The target is a SWIM-type domain-containing protein from Sulfolobaceae.

Target sequence: MSSNQTNRLLLKARRVVKEGRFVSLTLNDALFRIFIYIGRNNDYILNLNFCSCSFYIFNVVLRGKYDFCYHVLGLKYALEKDQITKIELYADDFKEILTEIYAYGKSLKLRRILNKVES

Starting nanobody, numbered sequentially rather than by an antibody scheme: EVQLVESGGGVVQPGGSLRLSCAASGFTISRSSMYWYRQAAGIERELIAAIYPSGSTDYVDSVKGRFTISRDNSENTMYLQMNSLRAEDTGLYYCARSRRITIHGKKTPLPDSWGQGTLVTVSS

All structures and binding outcomes here are predicted, and none has been measured.

## Variant 1: D112I

The binder's D112, in CDR3, rests against target Y90 and hydrogen-bonds to it. What does D112I do?

It brings a large predicted loss, and the binder can no longer be placed reliably. Isoleucine cannot form that side-chain hydrogen bond, so this position may need a polar group.

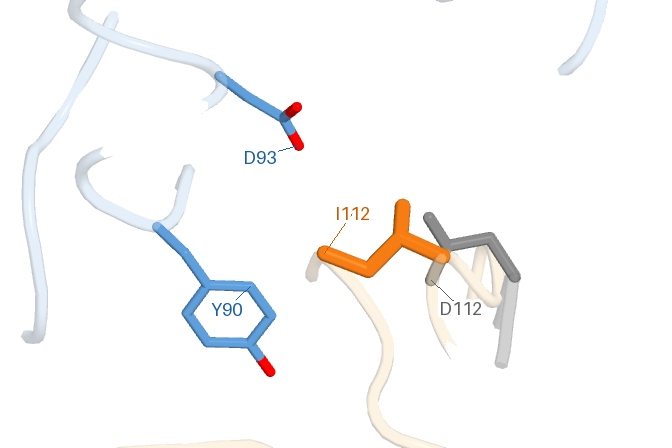
D112I beside target Y90 and D93, with the old side chain gray, the new one orange and target residues blue. In every panel, a dashed line is a polar contact in that particular model; only those that persist from model to model count as bonds in the text.

## Variant 2: P53Q, R97F, R99I, T102E

In CDR2, P53 touches target N28. In CDR3, R97 and R99 lie against target Y90, R99 also meets I113 and forms a salt bridge with D93, and T102 pairs backbones with K86. How do P53Q, R97F, R99I and T102E fare together?

They are predicted to impair binding severely, leaving no dependable model of the complex. Removing the partner of target D93 may contribute, but no mutation is isolated.

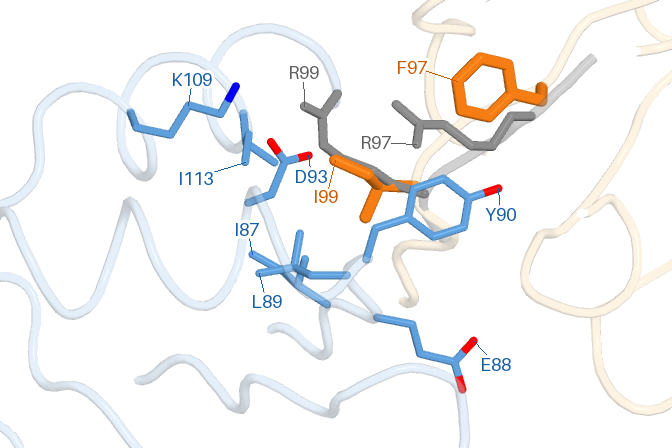
R99I and R97F near target Y90, D93 and I113.

## Variant 3: R31N, R97M, S98T, R100A

R31, in CDR1, grazes target N28, while R97 and S98 make backbone hydrogen bonds to target Y90. R100 holds target E88 by backbone pairing and a salt bridge. What follows from R31N, R97M, S98T and R100A?

A large predicted loss follows, with the binding geometry uncertain. Alanine cannot pair with the charge of E88, which is one possible cause among several.

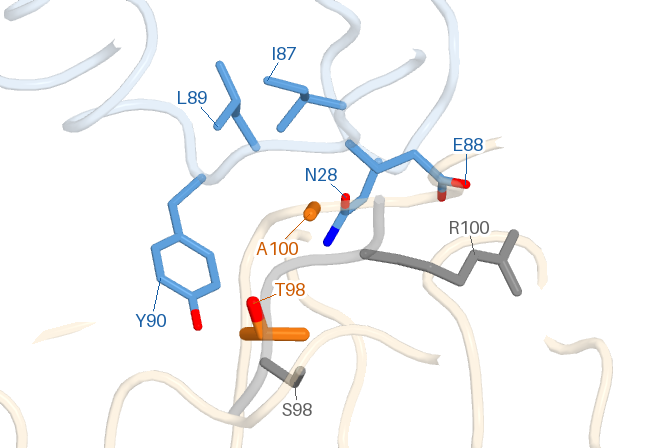
R100A and S98T, overlaid on the incumbent's pose, near target E88 and Y90.

## Variant 4: R97E

R97 leans on target Y90 and bonds to it through the backbone. How does the charge reversal R97E affect binding?

It is predicted to impair binding, and no clear docking emerges. A glutamate may be unwelcome near the target's acidic D92 and D93.

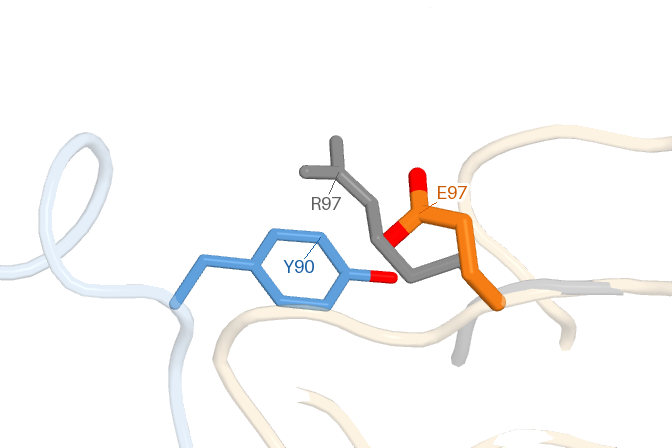
R97E, overlaid on the incumbent's pose, beside target Y90.

## Variant 5: R99W

R99 contacts target Y90 and I113 and pairs with D93, but sits near the target's positive K109 and K116. What happens with R99W?

The result is a predicted loss, without a trustworthy structure. Tryptophan removes the charge repulsion, but may be too bulky or poorly shaped to offer D93 a polar partner.

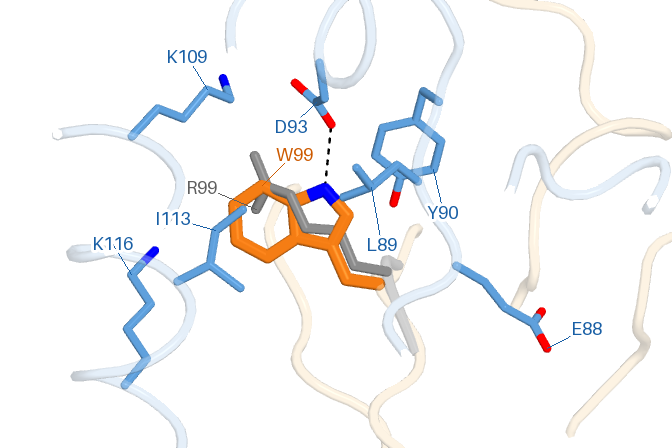
R99W among target Y90, D93, K109, I113 and K116.

## Variant 6: S32Y, I103Y

S32, in CDR1, sits against target Y90, and I103, in CDR3, against target T85. What is the effect of S32Y with I103Y?

The pair is predicted to impair binding sharply, and the binder's placement becomes doubtful. Either ring could crowd a site that suits a smaller side chain.

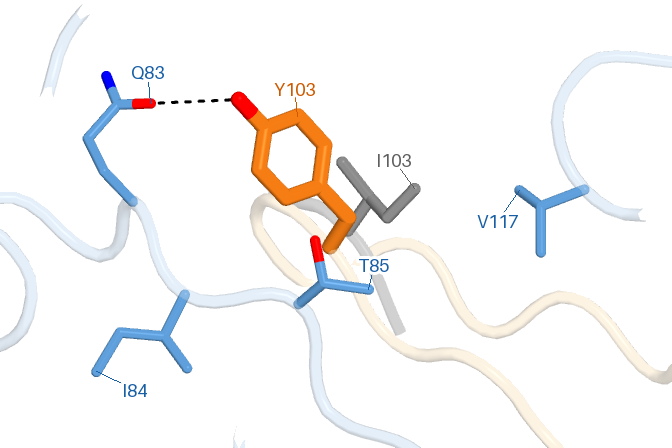
I103Y near target Q83, I84, T85 and V117.

## Variant 7: P53R, R99L, I101L, I103L

P53 meets target N28, and R99 bridges to target D93. I101 lies against target I87 and V117, and I103 against T85. How does binding respond to P53R, R99L, I101L and I103L?

The predicted loss is large, with no reliable contacts to inspect. Leucine at 99 cannot hydrogen-bond its side chain to D93, though the other mutations may matter as much.

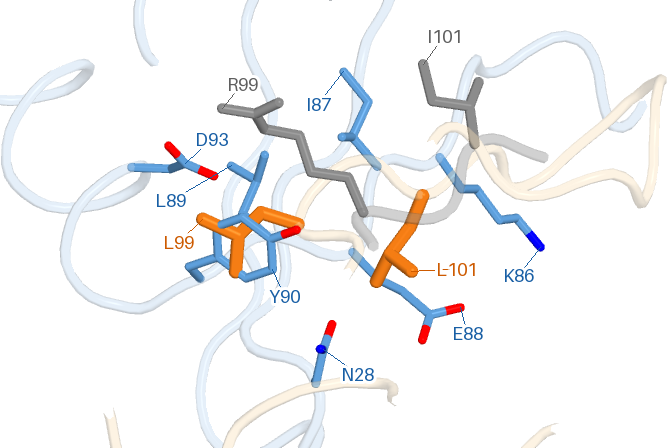
R99L and I101L, overlaid on the incumbent's pose, near target I87, Y90 and D93.

## Variant 8: R31Y

R31 only brushes target N28. What does R31Y do on its own?

It causes a large predicted loss and leaves the complex unresolved. The arginine's faint contact does not explain so strong an effect.

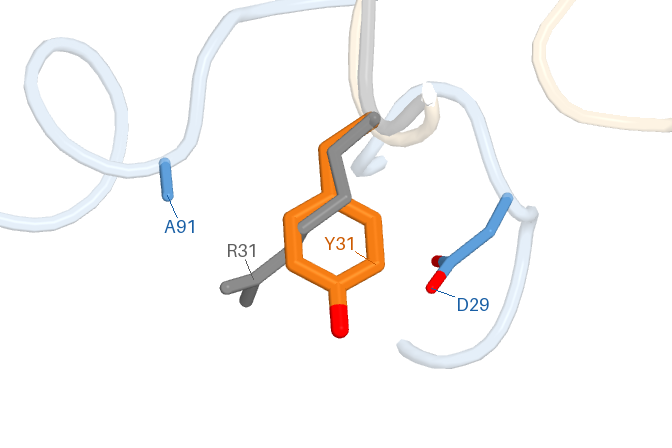
R31Y, overlaid on the incumbent's pose, near target D29 and A91.

## Variant 9: R31S, S98T, R99H, T102L

R31 skims target N28, S98 and T102 bond through their backbones to target Y90 and K86 respectively, and R99 pairs with target D93. What comes of R31S, S98T, R99H and T102L?

Together they are predicted to impair binding greatly, and no convincing arrangement appears. Histidine may be too short to reach D93, but its effect cannot be separated. The starting design remains the incumbent.

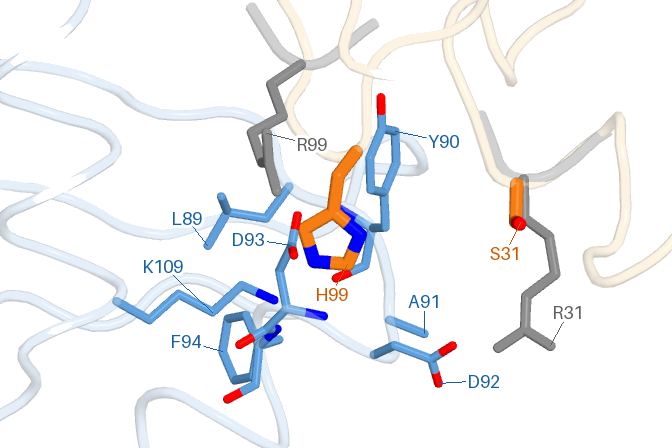
R99H and R31S, overlaid on the incumbent's pose, near target Y90, D93 and K109.

## Variant 10: I101V, T108R

Within CDR3, I101 touches target I87 and V117, whereas T108 has no lasting contact. How do I101V and T108R fare?

They yield a predicted gain, and this variant becomes the incumbent. V101 keeps both contacts, while R108 lies against target V117 and hydrogen-bonds to its backbone. Arginine's longer reach plausibly adds an anchor, although neither mutation is tested alone.

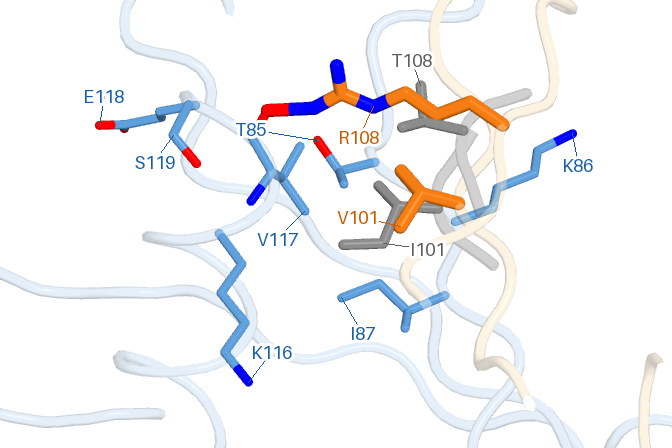
I101V and T108R near target I87, K116 and V117.

## Variant 11: S33Q

S33, in CDR1, makes no consistent contact with the target. What does S33Q do to the incumbent?

It produces a large predicted loss, with no settled binding mode. The contacts offer no explanation, though the longer side chain may not fit among its present neighbours.

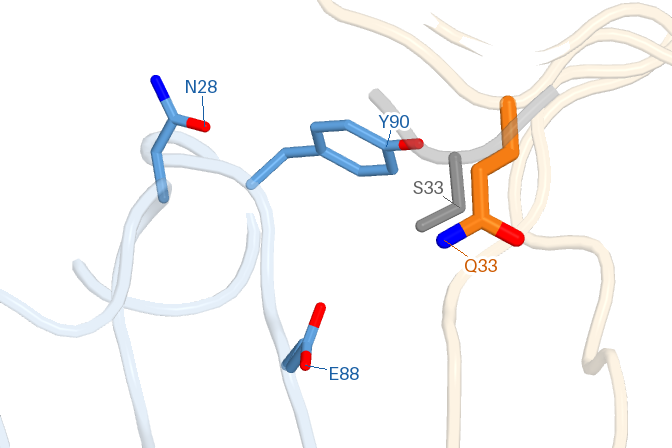
S33Q near target N28, E88 and Y90.

## Variant 12: S98G

S98 bonds to target Y90 through its backbone. What happens when S98G removes the side chain?

Predicted binding is essentially unchanged, so the incumbent stays. G98 keeps the bond, binder S32 settles against Y90, and binder S54 gains hydrogen bonds to target D29. The serine side chain seems dispensable, as suits a backbone contact.

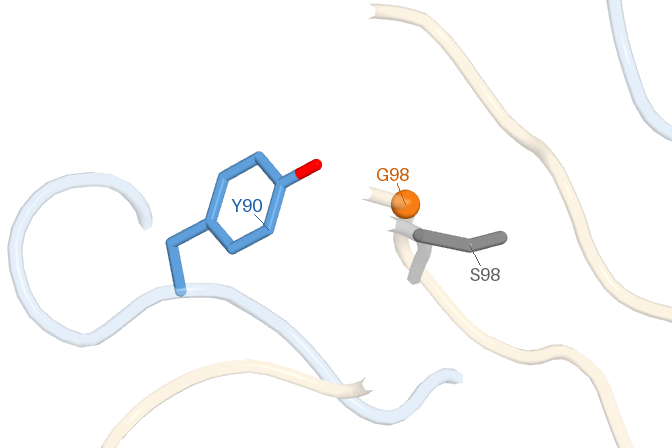
S98G beside target Y90.

## Variant 13: R31E, S98G, R99Y, H104G

R31 grazes target N28, H104 in CDR3 grazes target D82 and Q83, and S98 bonds to target Y90. R99 contacts target L89, Y90 and I113 and pairs with D93, close to K109 and K116. What results from R31E, S98G, R99Y and H104G?

The set is predicted to improve binding, and all four mutations carry forward. Y99 nestles among target I87, L89, Y90, D93 and I113 and hydrogen-bonds to D93. G98 keeps its backbone bond, while E31 and G104 make only glancing contacts. Binder S32 and S54 gain contacts with target Y90 and D29 respectively, but R100 loses its salt bridge to E88 and V101 its contact with I87.

Tyrosine may help by filling the site and satisfying D93 without repelling the lysines, though the credit belongs to the whole set.

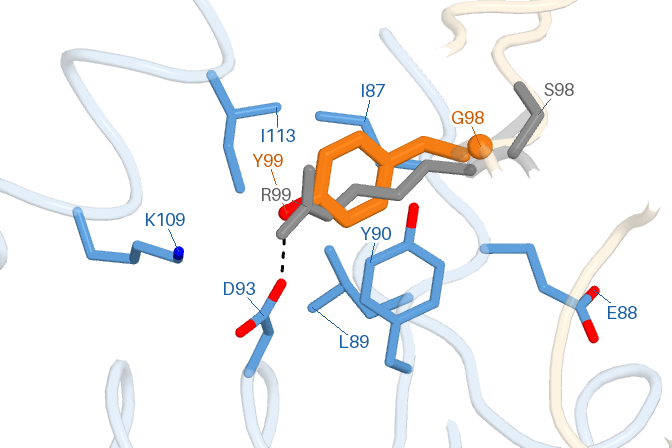
R99Y and S98G among target I87, L89, Y90, D93 and I113.

## Variant 14: I103L, L110Y

In CDR3, I103 rests on target T85 and L110 on target K116. How do I103L and L110Y compare with the incumbent?

They give a predicted loss and are not kept. Y110 shifts to target V117, bonding to its backbone, and V101 regains target I87, but L103 only skims I84 and T85. Weaker packing at T85 and K116 may outweigh the additions.

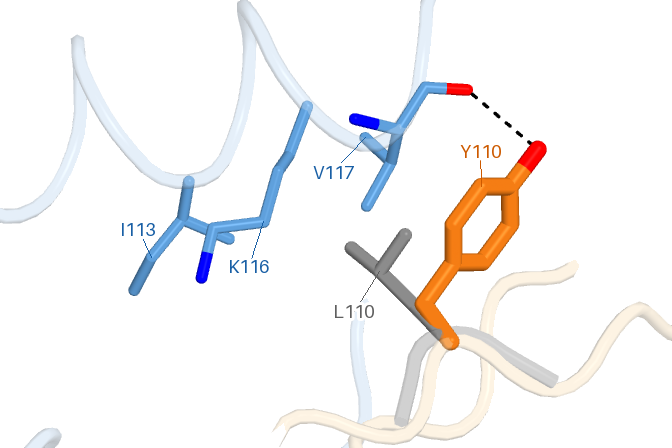
L110Y near target I113, K116 and V117.

## Variant 15: S33Q

S33 still has no stable target contact, but the incumbent now carries E31, G98, Y99 and G104. What does S33Q do here?

It brings a large predicted gain and joins the incumbent. Q33 lies against target E88 and hydrogen-bonds to its backbone. Binder R100 recovers its salt bridge to E88, and binder D112 trades packing against target Y90 for a salt bridge with K116.

The same mutation gives a large predicted loss in variant 11, so its effect depends on the four intervening mutations. Perhaps G98 or Y99 lets CDR3 accommodate the glutamine.

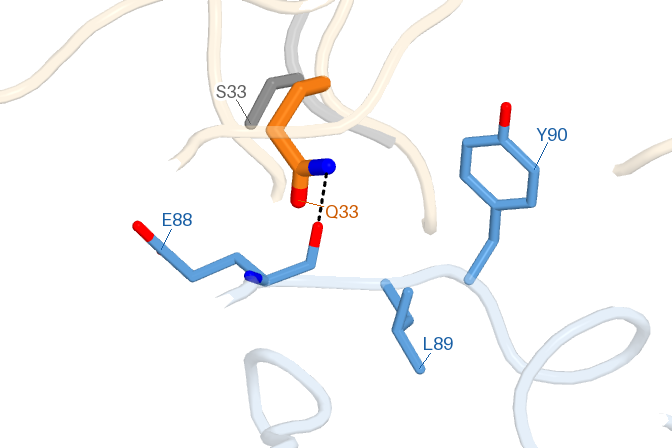
S33Q beside target E88, L89 and Y90.

## Variant 16: Y52T, P53N, G98I, T102I

In CDR2, Y52 has no regular contact and P53 brushes target N28 and D29. G98 lightly touches target Y90, and T102 pairs backbones with target K86. What do Y52T, P53N, G98I and T102I do?

They are predicted to impair binding heavily, and the incumbent stands. T52 and N53 hold no steady contact, I98 makes a backbone bond to Y90, and I102 preserves the K86 pairing. Binder Q33 leaves target E88 and Y99 loses target I87. New contacts, including a salt bridge from R97 to target D93, do not compensate. Bulk at 98 may displace Q33, though no variant isolates this.

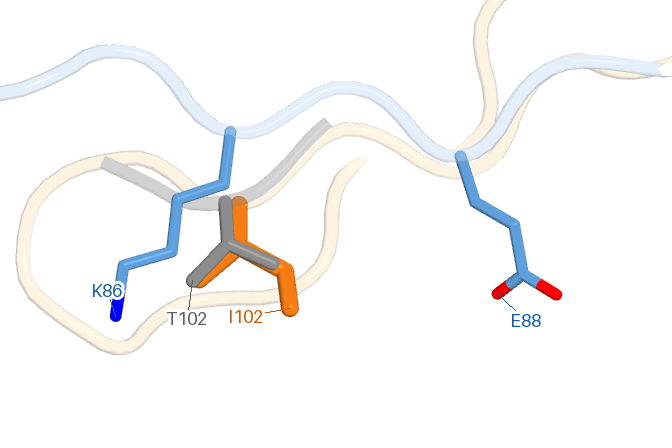
T102I near target K86 and E88.

## What the target wants

The best design overall is variant 15, a large predicted gain over the start. It carries R31E, S33Q, S98G, R99Y, I101V, H104G and T108R.

Final sequence: EVQLVESGGGVVQPGGSLRLSCAASGFTISESQMYWYRQAAGIERELIAAIYPSGSTDYVDSVKGRFTISRDNSENTMYLQMNSLRAEDTGLYYCARGYRVTIGGKKRPLPDSWGQGTLVTVSS

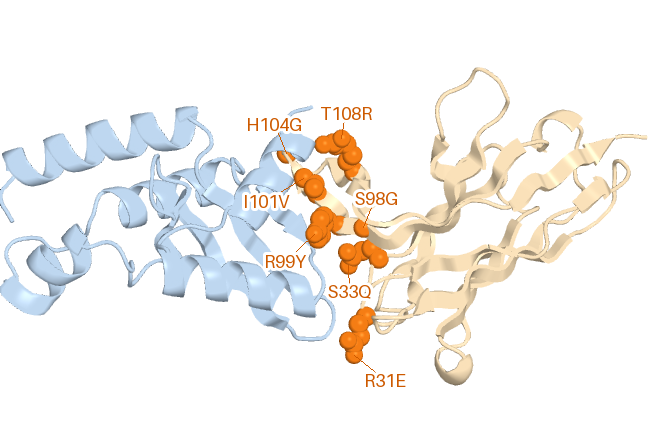
The final complex, with the target pale blue, the binder pale orange and side chains that differ from the start as orange spheres.

The predictions favor a CDR3 that runs along the target strand from T85 to E88. Binder R100 and T102 pair backbones with E88 and K86, R100 adds a salt bridge, and isoleucine at 103 covers T85. Glutamine at 33 reaches the same strand, but helps only in the background that includes G98 and Y99.

Toward the target's helices, the models favor tyrosine at 99, which combines hydrophobic packing with a hydrogen bond to D93. Aliphatic V101 and L110 meet target V117 and K116, and arginine at 108 bonds to the backbone of both. Binder R97 and D112 supply opposite charges for target D92 and K116.

The predictions argue against glutamate at 97, isoleucine at 112, tryptophan at 99 and tyrosine at 31. Bulk at 32 or 98 and replacements for I103 also look unfavorable, though that evidence comes only from combined mutations.